Side-chain substitutions in a minibinder against Listeria Rad50

A helical surface that mixes charged and oily side chains poses a chemical problem: a partner has to cover the nonpolar groups without burying charges unpaired or bringing like charges together. The surface here belongs to a helical stretch of the DNA double-strand break repair Rad50 ATPase from Listeria, and the partner is a minibinder of 79 residues. Every complex described is a computed model, and every outcome is a prediction drawn from such models, with nothing measured.

Target sequence: MDSSNEKLKQQLQSLQKQQTDAELSLDMLKREQNERIWLEDFERICYEERESLELMREVWQGDQARNFGYYLEDLQADEKNKWRQTFQAEEEKRQEKINTYQKNIYQLESKQQDIQKELFQ

Starting design: MRRRRRRRRIRKEYREMLLLMQLIFFMKVKSGLERLVEELEDDDDDDDEIEEIKGVIEIVDDVIDDLVTALKILAEEDV

Structure prediction before any mutation:
């Protein structure tokens, strides 16, 4: 029926738009995952903090300063591990979103194929 | 346009988190130094070392101020 076919064409156009939007979002997520921006900046910051600790040793020296230096090294290691875990968790969340978009795109493609079959027999 | 703006926004958010990480570290360093000064001030034999530690605290304060300024500048950037 012409009215039924017009509904199918409108559904197909809506699904094509949804797929285009989903593909754009997926492309953005994949690019963000590959840049590793946090890792390079994270390592640079760890280096800069070490340089600051060396500057402190020029001002304050001795056994107490050395013991405080060991405390600072442990503090830095603990903080860096916490932040590394935080960034890795964000990467895992991004991967889950990627997987979801890939699934949705596959489902949208399948539905479009079904509608195309109905339109052309 | 929209893709470039979104990428800049995500990069800005990571930089904000990293600057905050630095700030938290140095604030903990300052707190540790202040606690040590308080412990040493109960002992009259450590006056010279207390002045040295206070010098380190001044250096740490300068770093903290710079980090706060950097965070303010970054927060005002267009995304």
């Amino acid at each position: 029926m012409d009215s039924s076919n017009e509904k199918l064409k409108q559904q197909l156009q809506s699904l094509q738009k949804q797929q285009t939007d989903a593909e754009l979002s997926l492309d953005m997520l994949k690019r963000e995952q590959n840049e590793r921006i946090w890792l390079e900046d994270f390592e640079r910051i760890c280096y800069e903090e070490r340089e600051s600790l060396e500057l402190m040793r020029e001002v304050w020296q001795g056994d107490q300063a050395r013991n405080f230096g060991y405390y600072l090294e442990d503090l830095q290691a603990d903080e860096k591990n916490k932040w590394r875990q935080t960034f890795q968790a964000e990467e895992e969340k991004r991967q889950e979103k990627i997987n979801t978009y890939q699934k949705n795109i596959y489902q949208l493609e399948s539905k479009q194929q079904d509608i195309q079959k109905e339109l052309f027999q | 346009m929209r893709r470039r703006r979104r990428r800049r926004r995500i990069r800005k958010e990571y930089r904000e988190m990293l600057l905050l990480m630095q700030l938290i570290f140095f604030m903990k360093v300052k707190s540790g130094l202040e606690r040590l000064v308080e412990e040493l001030e109960d002992d009259d034999d450590d006056d010279d070392e207390i002045e040295e530690i206070k010098g380190v605290i001044e250096i740490v304060d300068d770093v903290i101020d710079d980090l706060v300024t950097a965070l303010k500048i970054l927060a005002e950037e267009d995304v």

Each step applies several substitutions to the working design, meaning the best so far, and is compared with it. Substitutions always refer to the binder, and target residues are identified as such.

Step 1 introduces R7E, F26L, L33I and I59T, and is predicted to weaken binding greatly. The variant has no reliable placement, so only the former contacts can guide interpretation. In the binder's first helix, R7 forms a salt bridge with target E35, which a glutamate would be expected to repel. F26 rests on target E49 and S52, and L33 on target W60 and F68, where altered shapes may fit less closely. I59, in the second helix, only grazes target V59.

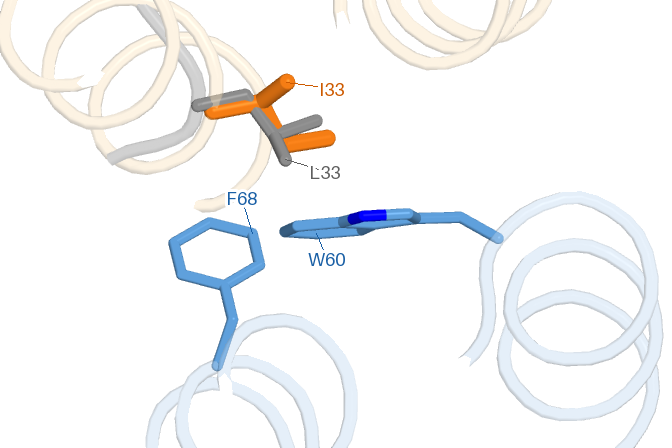
L33I near target W60 and F68, with the old side chain in gray, the new one in orange and target residues in blue. These views use one predicted model apiece and draw its polar contacts as dashes; some don't hold up in repeat predictions, and the text doesn't count them.

With R11F, E52D, I53V and V56E in step 2, the modelled interface deteriorates severely, and no dependable complex emerges. R11 originally lies against target I37. E52 and I53 both touch target W60, and their replacements are shorter. V56 sits among target M56, V59 and W60, nonpolar surroundings where a carboxylate would probably lose water without finding a partner.

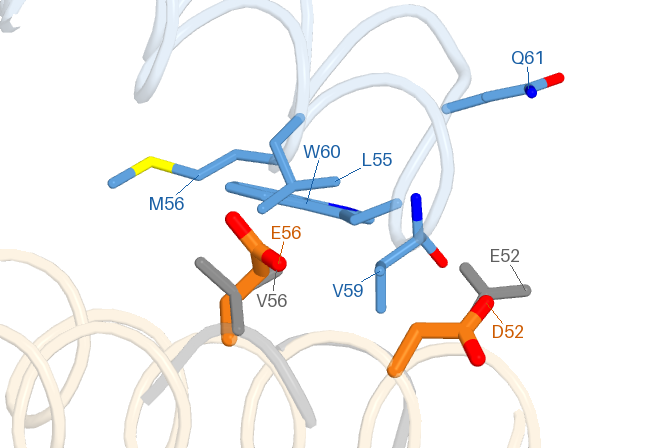
V56E and E52D overlaid on the working design's pose, near target M56, V59 and W60.

Step 3 combines R7F, R11H and L18H, and predicted affinity is essentially unchanged. F7 gives up the salt bridge to target E35, while H11 stays against target I37. H18 keeps the leucine's contacts with target D41, F42 and I45, loses target F87 and gains a hydrogen bond to target W38. Gains and losses may cancel, and position 18 appears able to take some polarity. The starting design remains the working design.

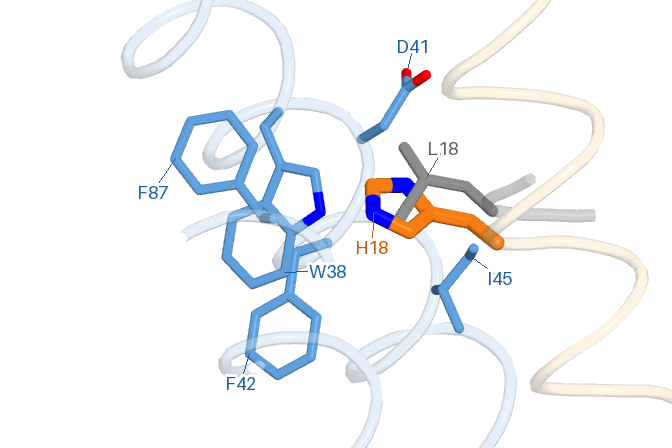
L18H among target W38, D41, F42, I45 and F87.

R6W, Q22E and F26T, in step 4, come out behind in the prediction. W6 covers target M28 and E32 but cannot reproduce the arginine's salt bridge to E32, and the bridge from binder R7 to target E35 also disappears. E22 still touches target I45 but brings negative charge close to target E48 and E49. The small T26 loses the phenylalanine's hold on target E49 and S52. Poorer charge pairing and lost packing could both contribute.

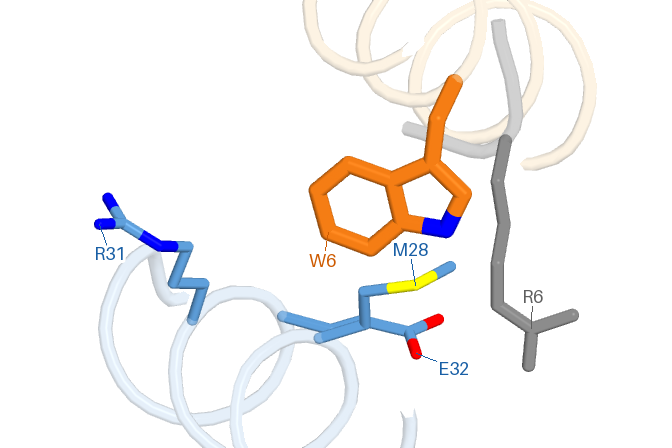
R6W beside target M28, R31 and E32.

Step 5, with R7P, L18Y and L40I, is predicted to diminish binding. P7 makes no lasting contact, and proline, lacking a backbone amide hydrogen, may disturb the helix. Binder R6 loses its salt bridge to target E32 as well. Y18 retains target D41 and I45 but no longer reaches target F42 and F87, suggesting that its ring fits poorly there. Position 40 only brushes target Q64 in either form.

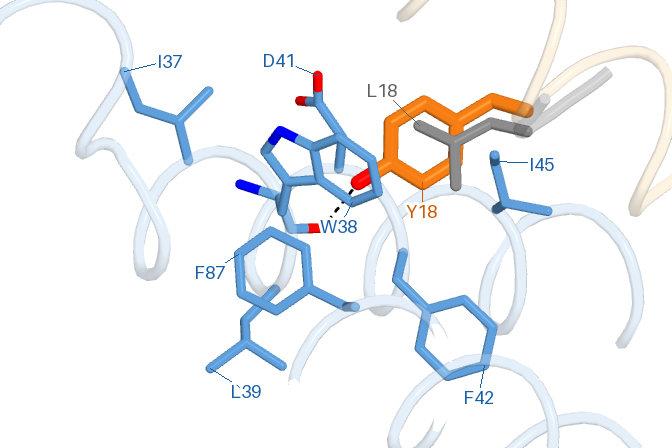
L18Y with target D41, F42, I45 and F87.

In step 6, R6Y, R11M, I24H and E49W leave predicted affinity far lower, with the binder's position uncertain. Binder E49 originally hydrogen bonds to target W60 and lies against target Q64, and tryptophan cannot accept a hydrogen bond as a carboxylate does. R6Y removes the charge paired with target E32. R11 borders target I37, while I24 is peripheral. The two lost polar interactions are plausible causes, though neither is isolated.

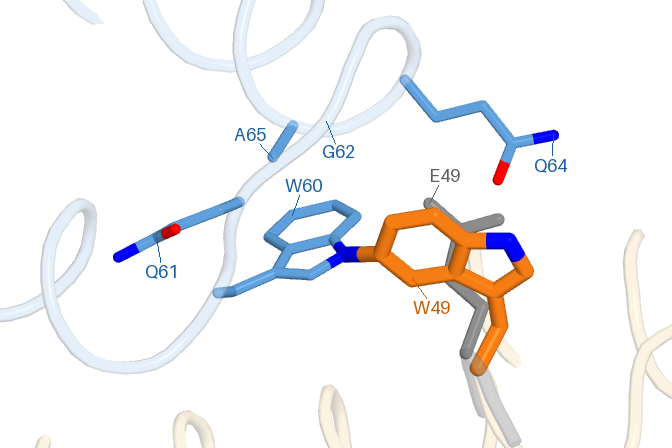
E49W near target W60, Q61 and Q64.

For step 7, the substitutions are Y14F, Q22V and L33V, and the modelled interface deteriorates sharply. F14 keeps its ring against target W38 and F87 but lacks the hydroxyl that bonded to target R94. V22 touches target I45 and W83. The shorter V33 holds target F68 but loses target W60. Binder M17 also slips off target W83 and F87, and binder M21 off target F42. Modest trimming thus seems to loosen packing at several aromatic residues together.

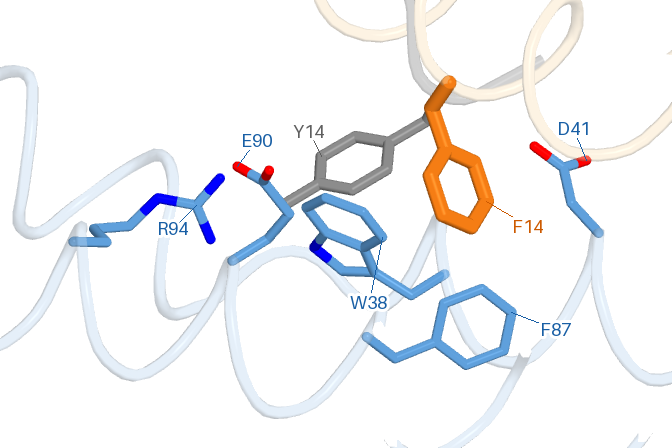
Y14F among target W38, F87 and R94.

Step 8 brings M17W, F25Y, L33Y and V56R, which together fall far behind in the prediction and yield no trustworthy arrangement. All enlarge side chains already in contact: M17 with target W83 and F87, F25 with target E49, L75 and Q76, and L33 with target W60 and F68. Arginine at 56 adds both length and charge beside target M56 and V59. Crowding is a reasonable inference.

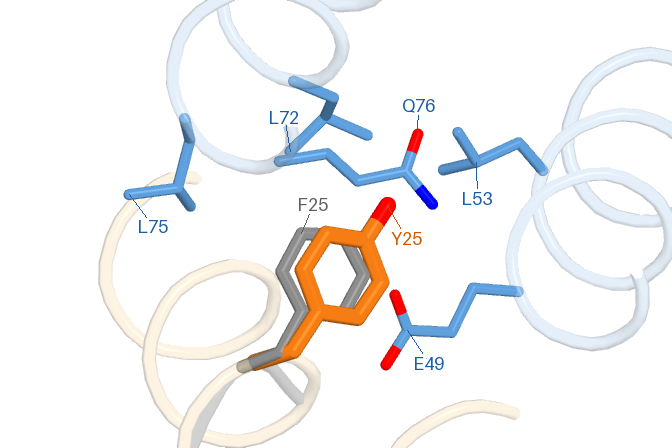
F25Y superimposed on the working design's pose, with target E49, L72, L75 and Q76.

Predicted affinity drops steeply in step 9, which makes E49R, V56L and I59Q. The model cannot settle on a placement. Arginine reverses the charge of the side chain that hydrogen bonds to target W60, and glutamine adds polarity beside target V59. Leucine keeps position 56 nonpolar, but its extra bulk may be hard to accommodate against target M56, V59 and W60.

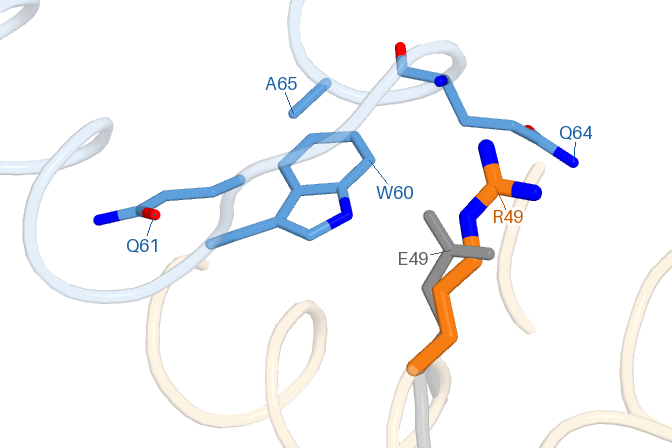
E49R laid onto the working design's pose, near target W60, Q64 and A65.

M17Y, F25I and E49T make up step 10 and are predicted to weaken binding substantially. No convincing complex is available to inspect. Isoleucine removes the flat ring that spans target E49, L75 and Q76, and threonine may be too short to keep the binder's hydrogen bond to target W60. The effect of tyrosine beside target W83 and F87 cannot be separated from these.

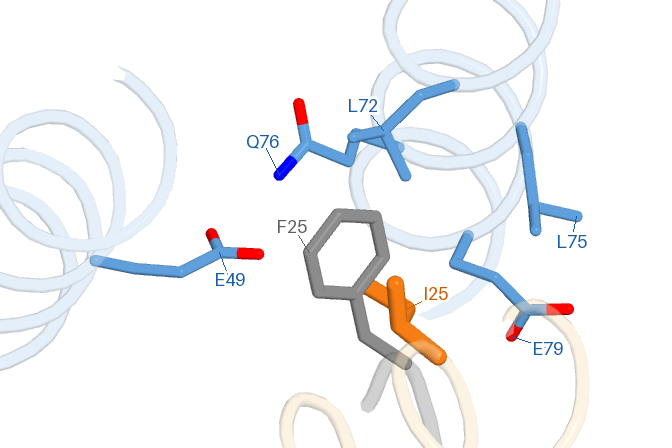
F25I with target E49, L72, L75, Q76 and E79.

Step 11 tests M17F, L18I, L33F and V56D, and the variant comes out well behind in the prediction, without a well-defined binding position. Aspartate puts a charge in the nonpolar setting of target M56, V59 and W60. The other substitutions stay hydrophobic but change shape where M17 meets target W83, L18 meets target F42 and I45, and L33 meets target F68. The result cannot be assigned to any one of them.

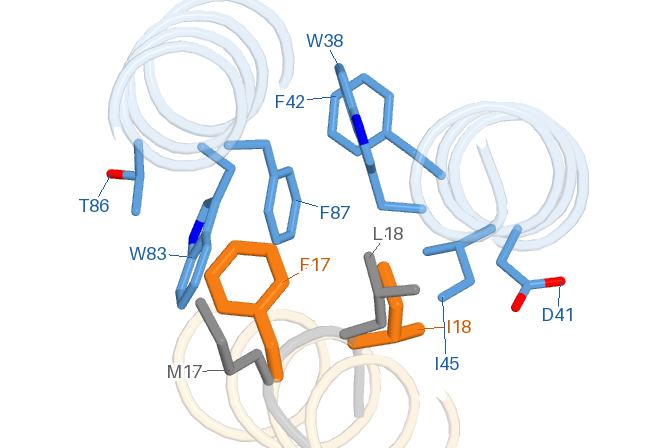
M17F and L18I overlaid on the working design's pose, near target F42, I45, W83 and F87.

Y14H, R15P, L33F and E52Y, in step 12, are predicted to diminish binding drastically, and the binder's placement is again unresolved. Histidine offers less surface than tyrosine to target W38 and F87. R15 has little contact beyond grazing target D41, but a proline there could kink the main binding helix. The larger rings at 33 and 52 would both have to fit around target W60. The starting design is still the working design.

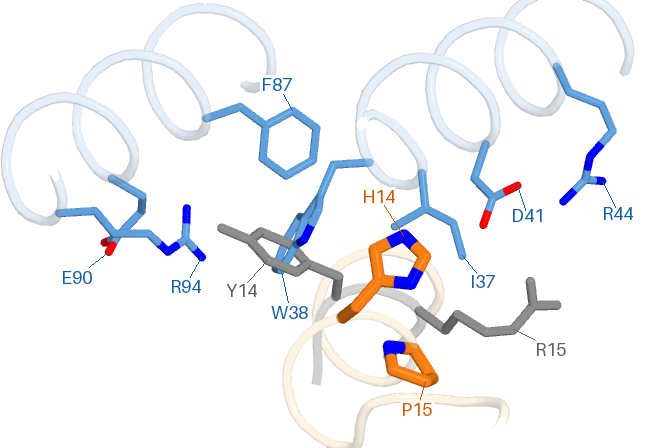
Y14H and R15P near target W38, D41, F87 and R94.

Step 13 introduces R3F, G55A and V63Q, and is predicted to boost binding. R3 places a positive charge near target R31, whereas F3 removes that likely repulsion and lies against target L24 and M28. A55, like the glycine, hardly touches target V59, although alanine generally stabilizes a helix. Q63 comes just within reach of target S52. Meanwhile, binder Y14 moves its hydrogen bond from target R94 to D41, and binder L18 loses target F87. Position 3 offers the clearest explanation, but is not tested alone. All three substitutions enter the working design.

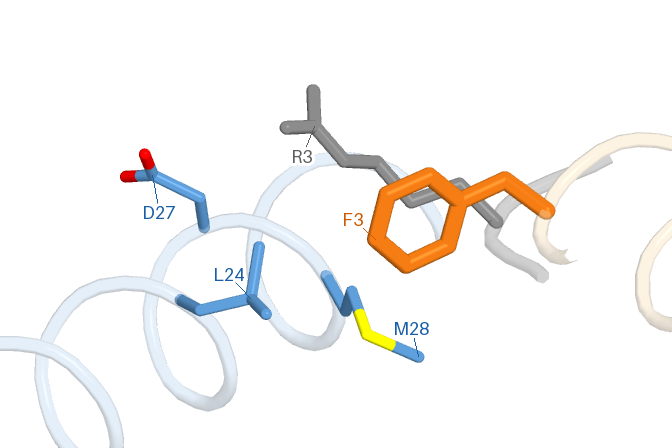
R3F beside target L24, D27 and M28.

Against this new working design, Y14L, Q22I and Q63L in step 14 give a much lower predicted affinity and no reliable complex. Leucine at 14 removes both the ring that meets target W38 and F87 and the hydroxyl bonded to target D41. The glutamines beside target I45 and S52 become hydrocarbons. Lost polar groups and lost aromatic surface may both matter.

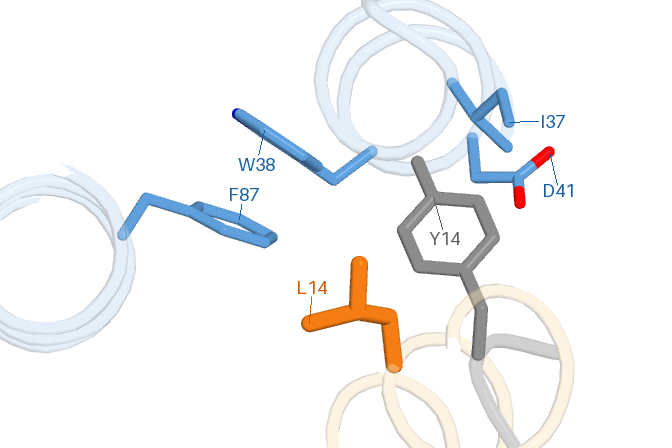
Y14L with target I37, W38, D41 and F87.

The modelled interface deteriorates markedly in step 15, with M21Q, F25E, L36Q and E49Y. No clear placement results. M21 had contacted target F42, I45 and W83, and L36 had covered target W60. Glutamate at 25 would replace a ring against target L53 and L75 with a charge near target E49, a likely mismatch on both counts. Binder E49 also gives up the carboxylate that bonds to target W60.

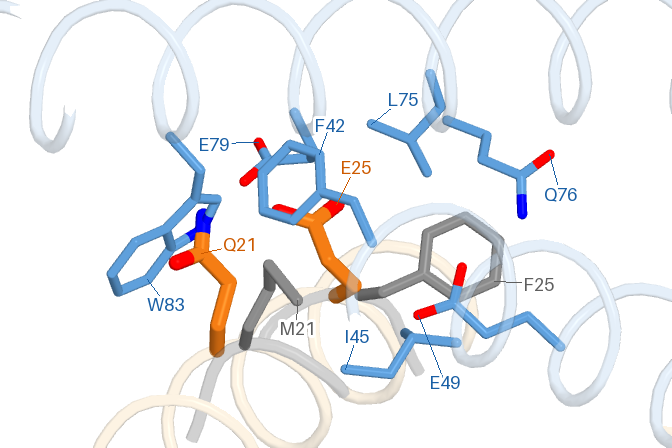
F25E and M21Q superimposed on the working design's pose, near target I45, E49, L75 and W83.

Step 16 makes F3Y, I10F and M21I, with no appreciable change in predicted binding. Y3 keeps target M28 but loses target L24, and F10 rests on target E32, which isoleucine only grazed. I21 retains target W83 while releasing target F42 and I45. Binder Q22 gains a hydrogen bond to target E48, and binder Y14 loses target F87. These trades may balance, and none of the substitutions is kept.

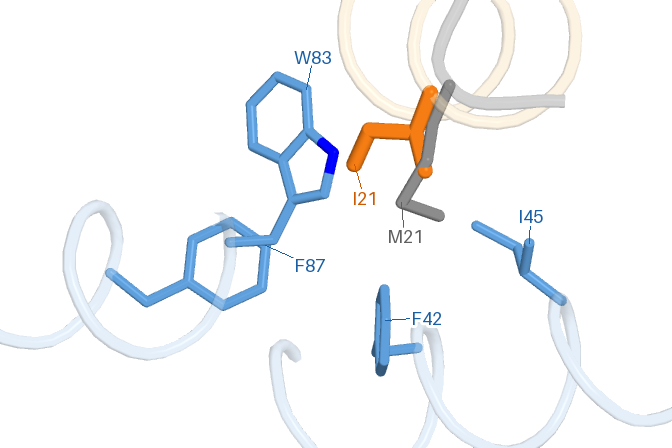
M21I among target F42, I45, W83 and F87.

With M17F, L18M, M21T and V56A in step 17, the modelled interface improves. L18 had touched target D41 and I45; the flexible M18 additionally reaches target F42, W83 and F87, with a backbone hydrogen bond involving W83. The smaller T21 leaves target F42 and I45 for E79 and K82, keeping W83 and perhaps making room for M18. F17 exchanges target F87 for K82 and T86, also keeping W83. A56 contacts only target M56, and its small size may let the helices approach more closely. Binder Y14 loses its bond to target D41. M17F also appeared in step 11, so its value probably depends on the accompanying substitutions. All four are carried forward.

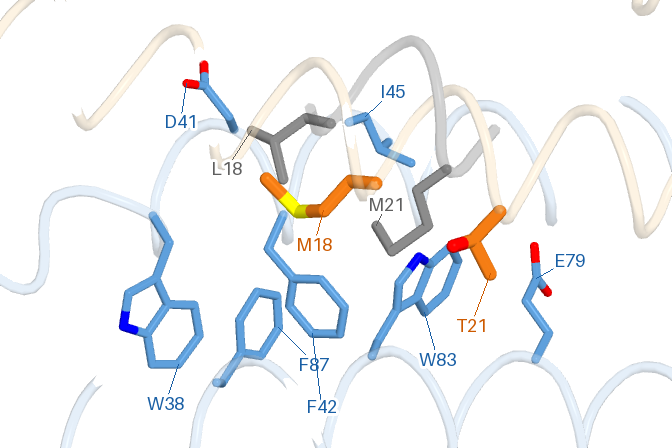
L18M and M21T with target F42, I45, E79, W83 and F87.

Step 18 applies R7V, M18Y, K28Y and I53F, and is predicted to weaken binding severely, leaving no credible complex. R7 and K28 can no longer form their salt bridges to target E35 and D78. Tyrosine replaces the methionine fitted among target F42, I45, W83 and F87, echoing the poorer packing of Y18 in step 5. F53 adds bulk against target W60. None of these is retained.

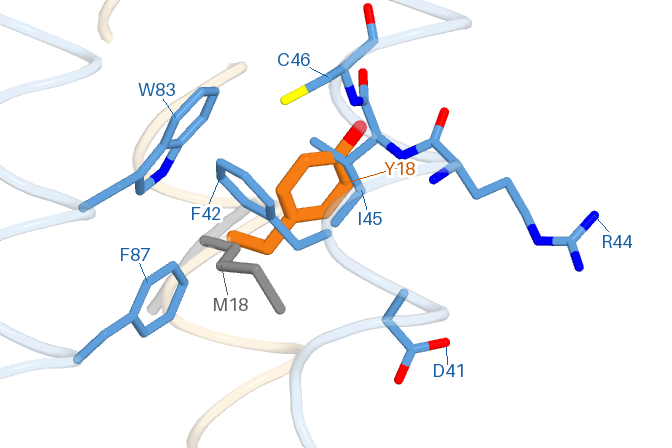
M18Y laid onto the working design's pose, among target F42, I45, W83 and F87.

The best design overall is that of step 17, carrying R3F, M17F, L18M, M21T, G55A, V56A and V63Q. Its interface is modelled with confidence, and its predicted affinity is far higher than that of the starting design.

Final design: MRFRRRRRRIRKEYREFMLLTQLIFFMKVKSGLERLVEELEDDDDDDDEIEEIKAAIEIVDDQIDDLVTALKILAEEDV

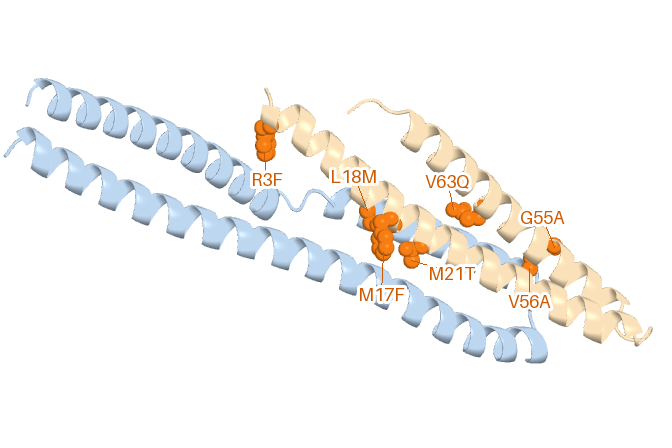
The whole final complex, with the target in pale blue, the binder in pale orange and side chains that differ from the start as orange spheres.

The predictions favor a long first helix with well-fitted hydrophobic side chains, although the grouped substitutions leave individual preferences tentative. They favor an aromatic ring at binder position 3 over target M28, tyrosine at 14 against target W38 and F87, and flexible methionine at 18 among target F42, I45, W83 and F87, accompanied by phenylalanine at 17 and a small residue at 21. Further along, binder F25 covers target L53, L72 and L75, while binder V29, L33 and L36 line the patch around target F68 and W60. On the second helix, the preference is for glutamate at 49 to hydrogen bond to target W60, and a small nonpolar residue at 56 against target M56.

Around this packing, binder R6 pairs with target E32, R7 with target E35, R11 and R15 with target D41, and K28 with target D78, though positions 7 and 11 tolerate replacement in one combination. The predictions argue against charge or added bulk at 56, tyrosine at 18, replacing binder Y14, F25, L33 or E49, prolines in the first helix, and acidic side chains facing target E48 and E49.